# Fitting a helical minibinder to a tryptophan-rich site

A tryptophan sits at the very end of the target's chain, and side chains from two helices of the starting binder gather around it. The target is the antitoxin Xre/MbcA/ParS-like toxin-binding domain-containing protein of Subtercola boreus, and the binder is a three-helix design of 79 residues. Every structure and outcome here is a computer prediction, not a measurement.

Target sequence: MLTLPVSDPAVMGQVGALLRRRRAVKEYAAALSRARDVVSPAAAAAAQARENLIRVVRDEFGLHTSTQVATLMGSRSPGRSLASGLRTAGRLLFIRRLNAYQYPGFQFDGSGRIRPVIAPLIRLAKERGWDVEDAGLWLLSGTRYLHGDRPVDHLDNPEVVLEAAGEAWAQKW

Starting binder: SELRKEYEKLFDEYEEFLEENNGKYSSLQLKLMMFQNKLDEAEAIKDEKEKKKAEEKLAKILEGLKEEFEKIKEDAKAQ

Predicted starting complex, target first:
């Protein structure tokens, strides 16, 4: 007997449907794990929550390919090397997908420049043991250090965001 | 494992909190996702001494997550 519980929204109404799907995935995973110890309910729900955050990034801000980043930044001959060079130098946030990297649109200003907060944020994440991808997704989540606001909504104020990250990531992983 | 049971209890309690508070203060969710990944890695360690060391580190991290959740609950009451 399979039960698919309905849950109220978690963060703003737009996340509520995602959490309901997370709970349904958790219930399904519990049934599967009784047959074998491969997937726990919490693990399944966590994976779904991560995918939901990635969808929020894509839907609100866009996810750019390497060549799109080059075009956005004004390259006359847009290829993949500009974005990959910036990524490996710790200057771009990214989402790893199967065969490629995608780059959240929120990190670029209206002129195609990388926002000043991004490189320091990535450096802090690395110092505190956070994967860069997770640091980027954290920006979409309401934090107590901004009184429940999402850091992504404050990116034009680097000091505020970096202070909040410093508090939120105080425990080293 | 005892550590996994503690984590799953925290995860469930936090999930109920999010439902009751319309998802305000959702950033702990990401830390719990990170914890899950680290716990899976630790449980896969074959050397029992290294596994126990990794689990002891995670137990300290989990304590910090519990403390953050208590602060979040206090913040929600102050609203």
């Amino acid at each position: 007997m399979l039960t698919l519980p309905v849950s109220d929204p978690a963060v703003m109404g737009q996340v509520g449907a995602l959490l309901r799907r997370r709970r349904a995935v958790k219930e399904y995973a519990a049934a599967l794990s009784r047959a074998r110890d491969v997937v726990s309910p919490a693990a399944a729900a966590a994976a779904q929550a991560r995918e939901n955050l990635i969808r929020v990034v894509r839907d609100e801000f866009g996810l750019h390919t390497s060549t799109q980043v080059a075009t956005l930044m004004g390259s006359r001959s847009p290829g993949r090397s500009l974005a990959s060079g910036l990524r490996t130098a710790g200057r771009l946030l990214f989402i790893r997908r199967l065969n490629a990297y995608q780059y959240p649109g929120f990190q670029f200003d209206g002129s195609g420049r990388i926002r000043p907060v991004i490189a320091p944020l990535i450096r802090l994440a690395k110092e505190r043991g956070w994967d860069v991808e997770d640091a980027g997704l954290w920006l979409l989540s309401g934090t107590r250090y901004l009184h429940g606001d999402r850091p992504v909504d404050h990116l034009d104020n680097p000091e505020v965001v970096l202070e909040a990250a410093g508090e939120a990531w105080a425990q080293k992983w | 494992s005892e550590l996994r049971k503690e984590y799953e209890k925290l995860f469930d309690e936090y999930e109920e909190f999010l439902e009751e508070n319309n998802g305000k203060y959702s950033s702990l969710q990401l830390k719990l996702m990170m914890f899950q990944n680290k716990l899976d890695e630790a449980e896969a360690i074959k050397d029992e001494k290294e596994k126990k060391k990794a689990e002891e580190k995670l137990a300290k991290i989990l304590e910090g997550l519990k403390e953050e959740f208590e602060k979040i609950k206090e913040d929600a009451k102050a609203q």

That terminal residue is Trp173. The target also offers Trp130 and Trp138, an alanine-rich helix, a loop carrying Arg144, and a basic patch of Arg22, Arg23 and Lys26. Each step makes one or more swaps in the incumbent, the best binder so far; swapped residues are always the binder's.

## Step 1: Leu30Tyr

Leu30, in helix 2, rests against the target's Leu137 and Trp138. With Leu30Tyr in place, the binder is predicted to bind far worse, and the incumbent stays.

Tyrosine also reaches the target's Leu53, Trp130 and Asp134, but binder Lys31 loses contact with Trp130 and Trp173. The ring probably crowds its neighbors.

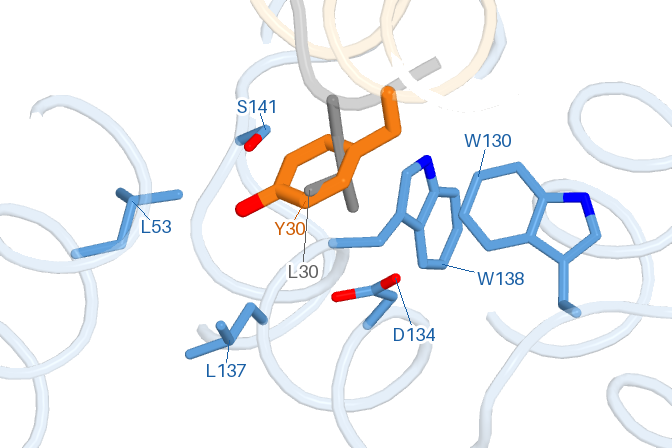
Leu30Tyr, with the old side chain gray, the new one orange, and target residues including Trp130, Leu137 and Trp138 blue. Only one of the repeated predictions is pictured each time, with dashes for its possible hydrogen bonds; a bond that most other predictions lack is treated as absent in the text.

## Step 2: Gly23Glu, Ser27Asn, Met33Tyr, Met34Arg

Gly23, in a loop, has no steady contact. In helix 2, Ser27 hydrogen-bonds to the target's Gly142, Met33 lies on its alanine-rich helix, and Met34 meets its Trp130, Asp134 and Trp173. If these swaps are introduced, binding is expected to weaken, so none is kept.

Asn27 adds hydrogen bonds to the target's Trp138 and Ser141, yet the binder shifts and its Phe11 leaves the target's alanines. Lost packing may outweigh the new bonds, though no single swap can be blamed.

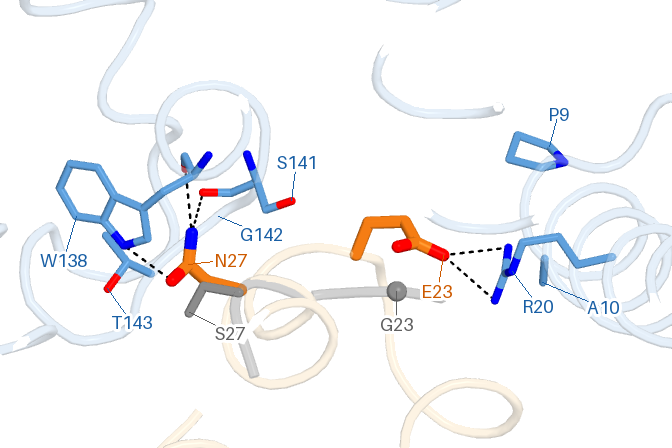
Ser27Asn and Gly23Glu, with target residues including Trp138, Ser141 and Gly142.

## Step 3: Asp75Asn

Asp75, in helix 3, forms a salt bridge with the target's Arg144. Asp75Asn leaves the predicted hold looser than the incumbent's and is dropped.

Asparagine only grazes the arginine. It is nearly the same size as aspartate, so the missing charge is the likely cause.

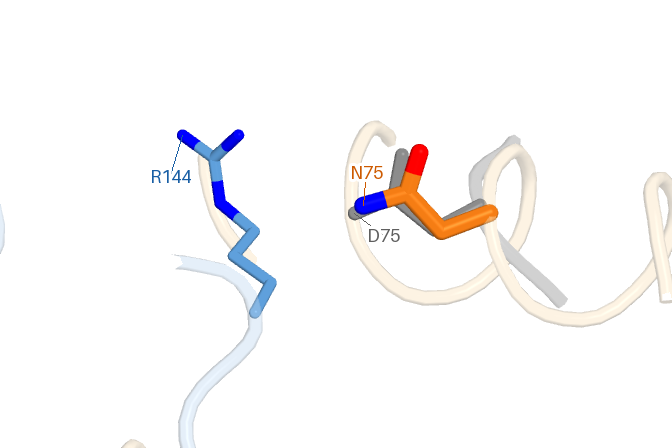
Asp75Asn beside the target's Arg144.

## Step 4: Asp12Tyr, Leu18Tyr, Gln29Trp, Met34Val

In helix 1, Asp12 pairs with the target's Lys26 and Leu18 has no steady partner. Gln29 touches the target's Ala49, and Met34 spans its Trp130 and Trp173. With these swaps present, the modelled hold loosens, and the incumbent stands.

Val34 keeps only the target's Trp173, and helix 1 loses its salt bridges to the basic patch. New contacts from Tyr12 and Trp29 apparently cannot compensate.

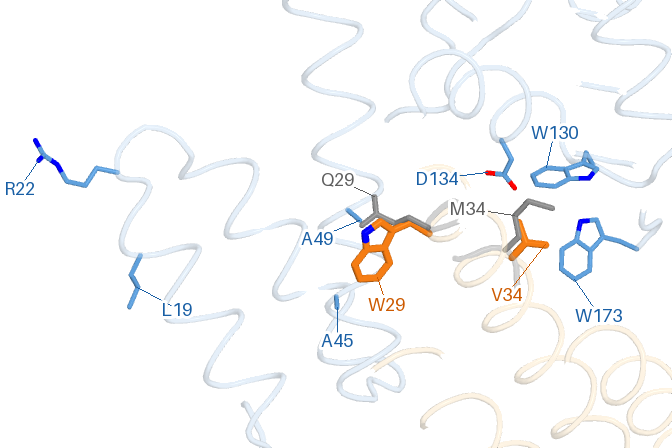
Met34Val and Gln29Trp, with target residues including Ala45, Ala49, Trp130 and Trp173.

## Step 5: Glu19Ala

Glu19, in helix 1, forms a salt bridge with the target's Arg23. By prediction, Glu19Ala leaves the design binding about as tightly, and it is not adopted.

Alanine makes no steady contact. The bridge may be worth little, as is common when water competes for both charges.

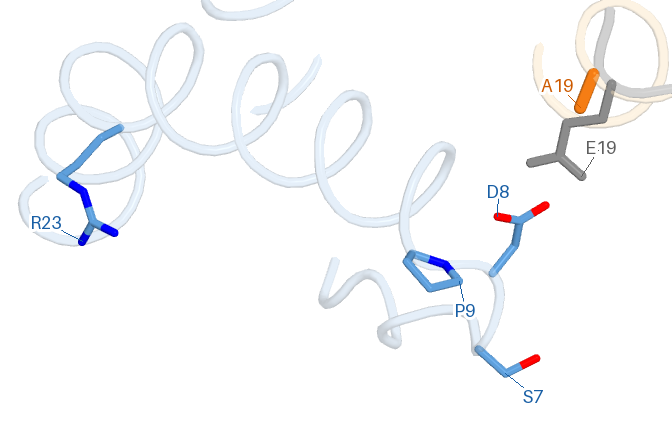
Glu19Ala, with the target's Ser7, Asp8, Pro9 and Arg23.

## Step 6: Met34Glu

Met34 lies against the target's Trp130, Asp134 and Trp173. With Met34Glu in place, computed binding is worse, so methionine stays.

Glutamate loses the target's Trp130 and brings a negative charge close to its Asp134. Repulsion and poorer nonpolar packing probably both contribute.

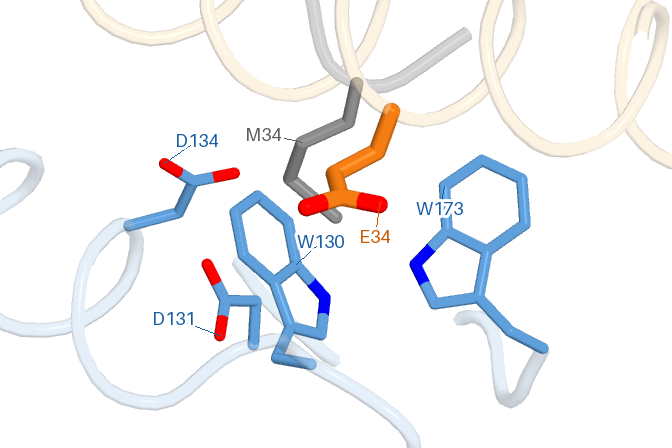
Met34Glu among the target's Trp130, Asp131, Asp134 and Trp173.

## Step 7: Glu56Lys

Glu56, in helix 3, has no lasting contact with the target. If Glu56Lys is introduced, binding is expected to stay about the same, and the incumbent remains.

Lysine finds no partner either, which probably explains why reversing the charge matters so little.

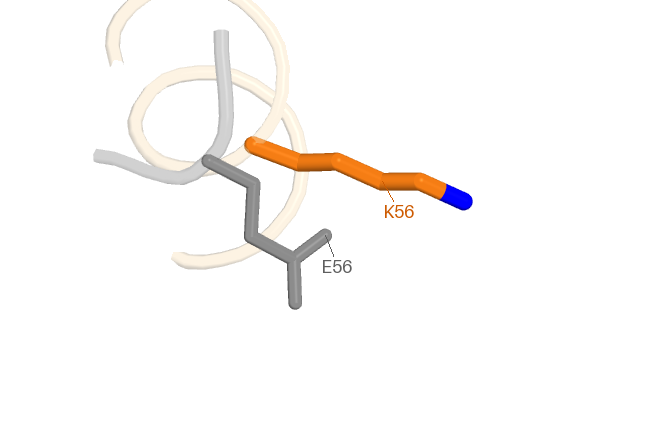
Glu56Lys, with no target residue near enough to draw.

## Step 8: Ser27Asp

Ser27, early in helix 2, touches the target's Ser141 and Thr143 and bonds to the backbone of its Gly142. Ser27Asp leaves the predicted hold tighter, and this design becomes the incumbent.

Aspartate preserves the backbone-to-backbone bond and adds hydrogen bonds to the target's Trp138 and Thr143. A carboxylate is a strong acceptor and seems well placed for these donors. Asparagine also gained bonds in step 2, but the accompanying swaps obscure its effect.

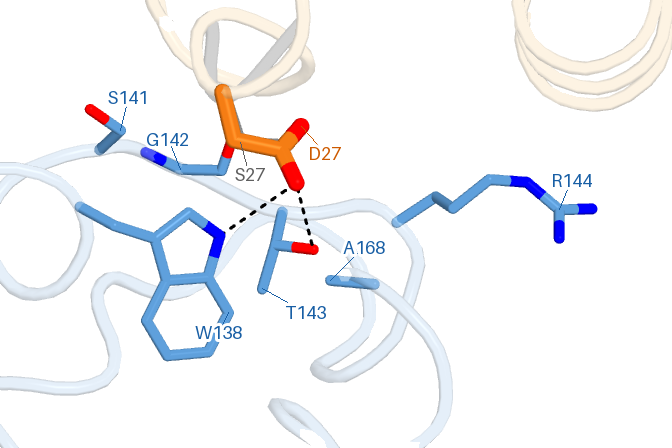
Ser27Asp, with target residues including Trp138, Gly142 and Thr143.

## Step 9: Glu8Asp, Leu18Asn, Leu30Val, Lys71Glu

Glu8, in helix 1, brushes the target's Ser40 and Ala42, while Leu18 has no steady contact. Leu30 now meets the target's Trp130, Asp134, Leu137 and Trp138, and Lys71, in helix 3, lies against its Arg144. With these swaps present, the modelled hold tightens greatly, and all four enter the incumbent.

Glu71 takes over the Arg144 salt bridge from binder Asp75. Val30 fits against the target's Trp130 and Trp138, and Asp8 against its Ala42. Turning charge repulsion into attraction and trimming position 30 are both plausible gains, but neither is tested alone.

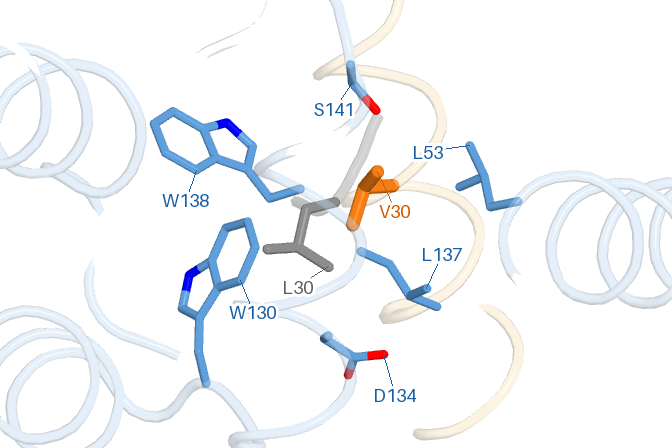
Leu30Val, with target residues including Trp130, Leu137 and Trp138.

## Step 10: Arg4Leu, Phe11Ile, Lys31Leu, Ile72Asp

Arg4 skims the target's Ser40 and Ala43, and Phe11 covers its Ala42, Ala45 and Ala46. Lys31 lies along the target's Trp130 and Trp173 and bonds to its Ala168 backbone; Ile72 touches its Arg144. With these swaps in place, predicted binding is far worse, and they are discarded.

Asp72 gains a salt bridge to that arginine, but Leu4 and Ile11 lose steady contact, Leu31 makes only glancing contact, and the binder shifts. Lost packing at positions 11 and 31 is a reasonable suspect.

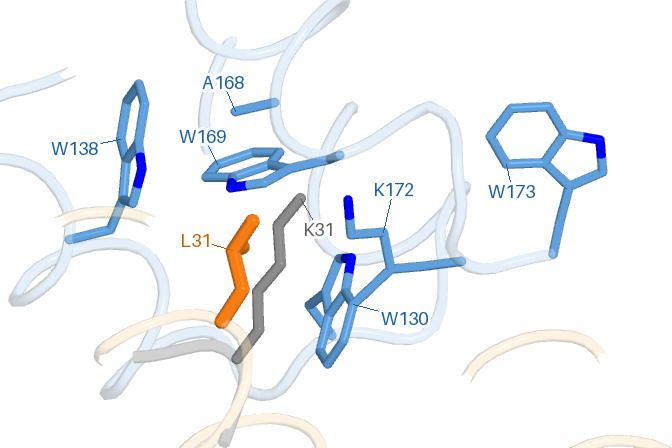
Lys31Leu, with target residues including Trp130, Ala168 and Trp173.

## Step 11: Asp8Arg, Glu15Leu, Met34Glu, Ile72Val

Asp8 touches the target's Ala42, Glu15 pairs with its Arg22, Met34 spans its Trp130 and Trp173, and Ile72 meets its Arg144. If these swaps are introduced, binding is expected to weaken sharply, so the incumbent stays.

Glu34 sits near the target's acidic Asp131 and Asp134, and the bridges to its Arg22 and Lys26 disappear. The apparent repulsion echoes step 6, and the other swaps may deepen the loss.

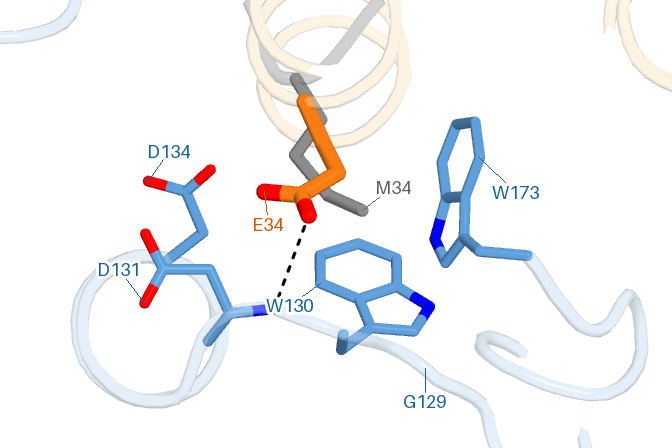
Met34Glu, with target residues including Asp131, Asp134 and Trp173.

## Step 12: Asp8Tyr, Val30Met, Lys31Met, Met34Val

Asp8 rests on the target's Ala42, while Val30, Lys31 and Met34 surround its Trp130. These swaps leave the computed hold far looser than the incumbent's, and none is kept.

Tyr8 bonds to the target's Ser40, and Met31 retains only its Trp130. Met30 reaches the same residues as tyrosine in step 1, suggesting crowding again. Val34 keeps methionine's partners, though perhaps less snugly.

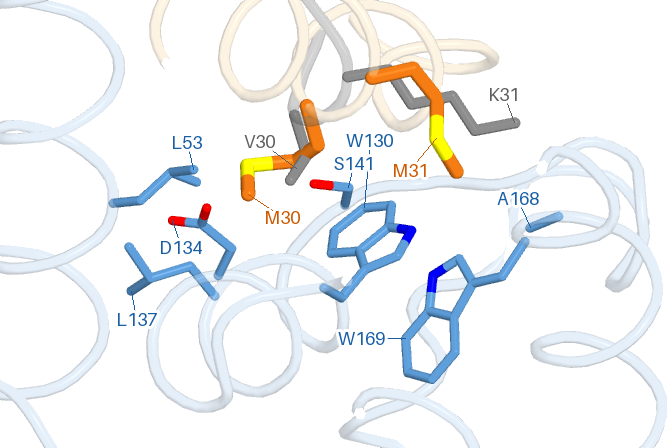
Val30Met and Lys31Met, with target residues including Leu53, Trp130 and Ala168.

## Step 13: Glu16Lys, Asn22Lys, Lys24Phe, Gln29Thr

Glu16 and Asn22 have no steady contacts. In helix 2, Lys24 touches the target's Gly148 and Gln29 its Ala49. With these swaps present, the hold is predicted to loosen, and the incumbent stands.

Phe24 keeps the same partner, Thr29 scarcely reaches its own, and the bridges to the target's Arg22 and Lys26 vanish. Added positive charge may suit the basic patch poorly, but the causes cannot be separated.

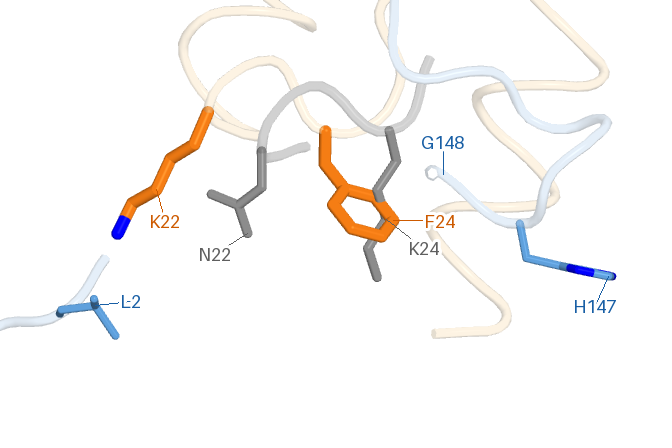
Lys24Phe and Asn22Lys, with the target's Leu2, His147 and Gly148.

## Step 14: Asp12Glu, Leu28Phe, Asn37Asp, Glu67Lys

Asp12 pairs with the target's Lys26, and Asn37, in helix 2, grazes its Arg50. Leu28 and Glu67 lack steady partners. By prediction, these swaps leave the design binding about as tightly, and they are not carried forward.

Asp37 forms a salt bridge with the target's Arg50 but also approaches its Asp134, while Glu12 hardly reaches its Lys26. Gains and losses may cancel.

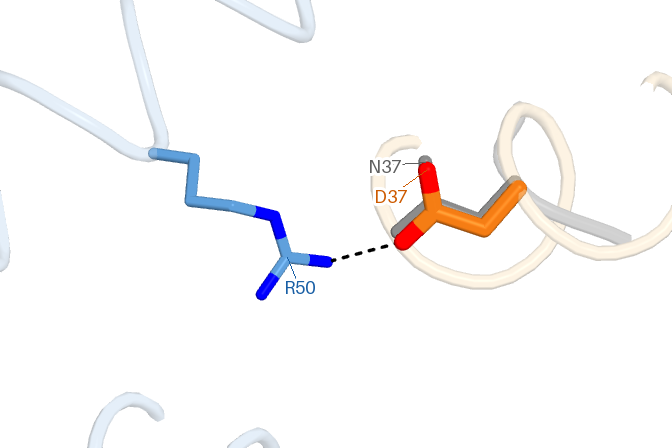
Asn37Asp beside the target's Arg50.

## Step 15: Lys31Met

Lys31 lies along the target's Trp130 and Trp173 and bonds to its Ala168 backbone. With Lys31Met in place, modelled binding is about the same, and lysine stays.

Methionine gives up the hydrogen bond but touches all these residues, suggesting that a long nonpolar stem does much of the work. This swap alone is therefore unlikely to explain step 12.

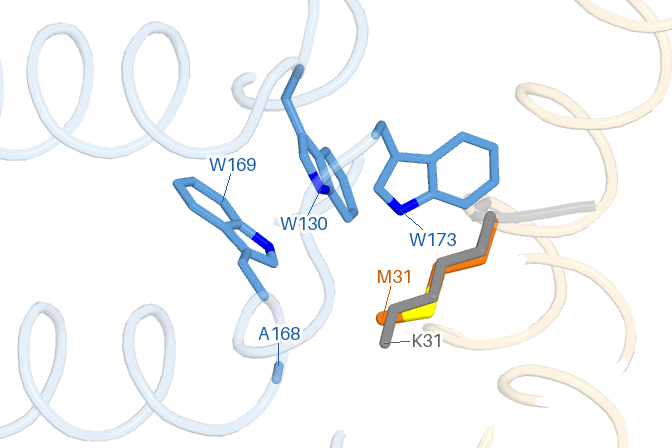
Lys31Met among the target's Trp130, Ala168, Trp169 and Trp173.

## Step 16: Met33Ile

Met33 rests on the target's Ala46, Ala49, Arg50 and Leu53. If Met33Ile is introduced, binding is expected to change little, and the incumbent remains.

Isoleucine keeps all of these except Leu53, which appears to be enough nonpolar cover. The bridges to the target's Arg22 and Lys26 also lapse, at no evident cost.

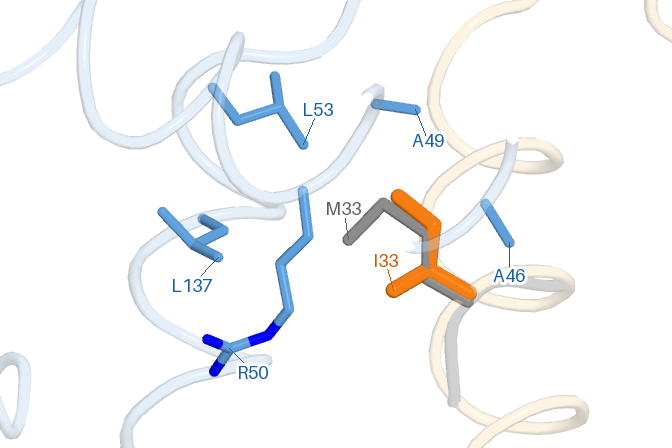
Met33Ile, with target residues including Ala46, Ala49, Arg50 and Leu53.

## Step 17: Met34Trp

Met34 still meets the target's Trp130, Asp134 and Trp173. Met34Trp leaves the predicted hold far looser and is rejected.

Tryptophan keeps these partners and adds the target's Gly129 and Asp131, so the contacts alone do not explain the loss. A rigid, bulky ring may fit badly where methionine can bend.

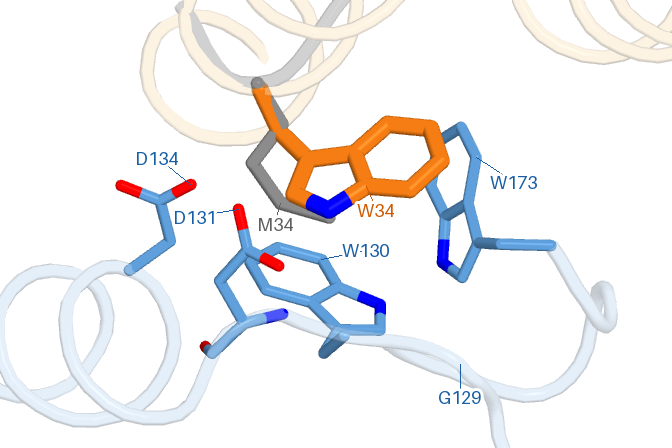
Met34Trp among the target's Gly129, Trp130, Asp131, Asp134 and Trp173.

## What this target wants from a binder

The best design comes from step 9 and carries Glu8Asp, Leu18Asn, Ser27Asp, Leu30Val and Lys71Glu. It is predicted to bind far better than the start, with a confidently modelled interface.

Final binder: SELRKEYDKLFDEYEEFNEENNGKYSDLQVKLMMFQNKLDEAEAIKDEKEKKKAEEKLAKILEGLKEEFEEIKEDAKAQ

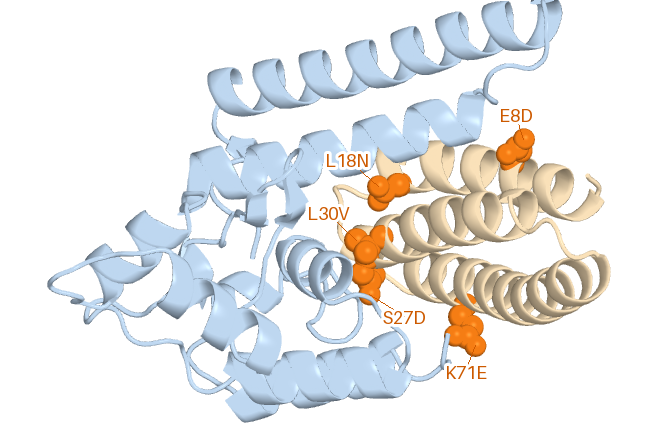
The final complex, with the target pale blue, the binder pale orange, and side chains that differ from the start as orange spheres.

The predictions favor an interface carried by binder helix 2 against the target's tryptophans. They favor aspartate at position 27, bonding to the target's Gly142 and Thr143, and a compact nonpolar residue such as valine at 30. Position 31 suits long, flexible lysine or methionine, and 33 accepts methionine or isoleucine. Methionine is preferred at 34, where every design replacing it fares worse.

Around that core, the predictions favor an acidic residue on helix 3 paired with the target's Arg144, and probably binder Phe11 over the target's alanines, though Phe11 is never changed alone. Individual salt bridges from helix 1 appear more dispensable. The things to avoid are tyrosine and probably methionine at position 30, negative charge or a bulky ring at 34, and leaving the target's Arg144 without an acidic partner.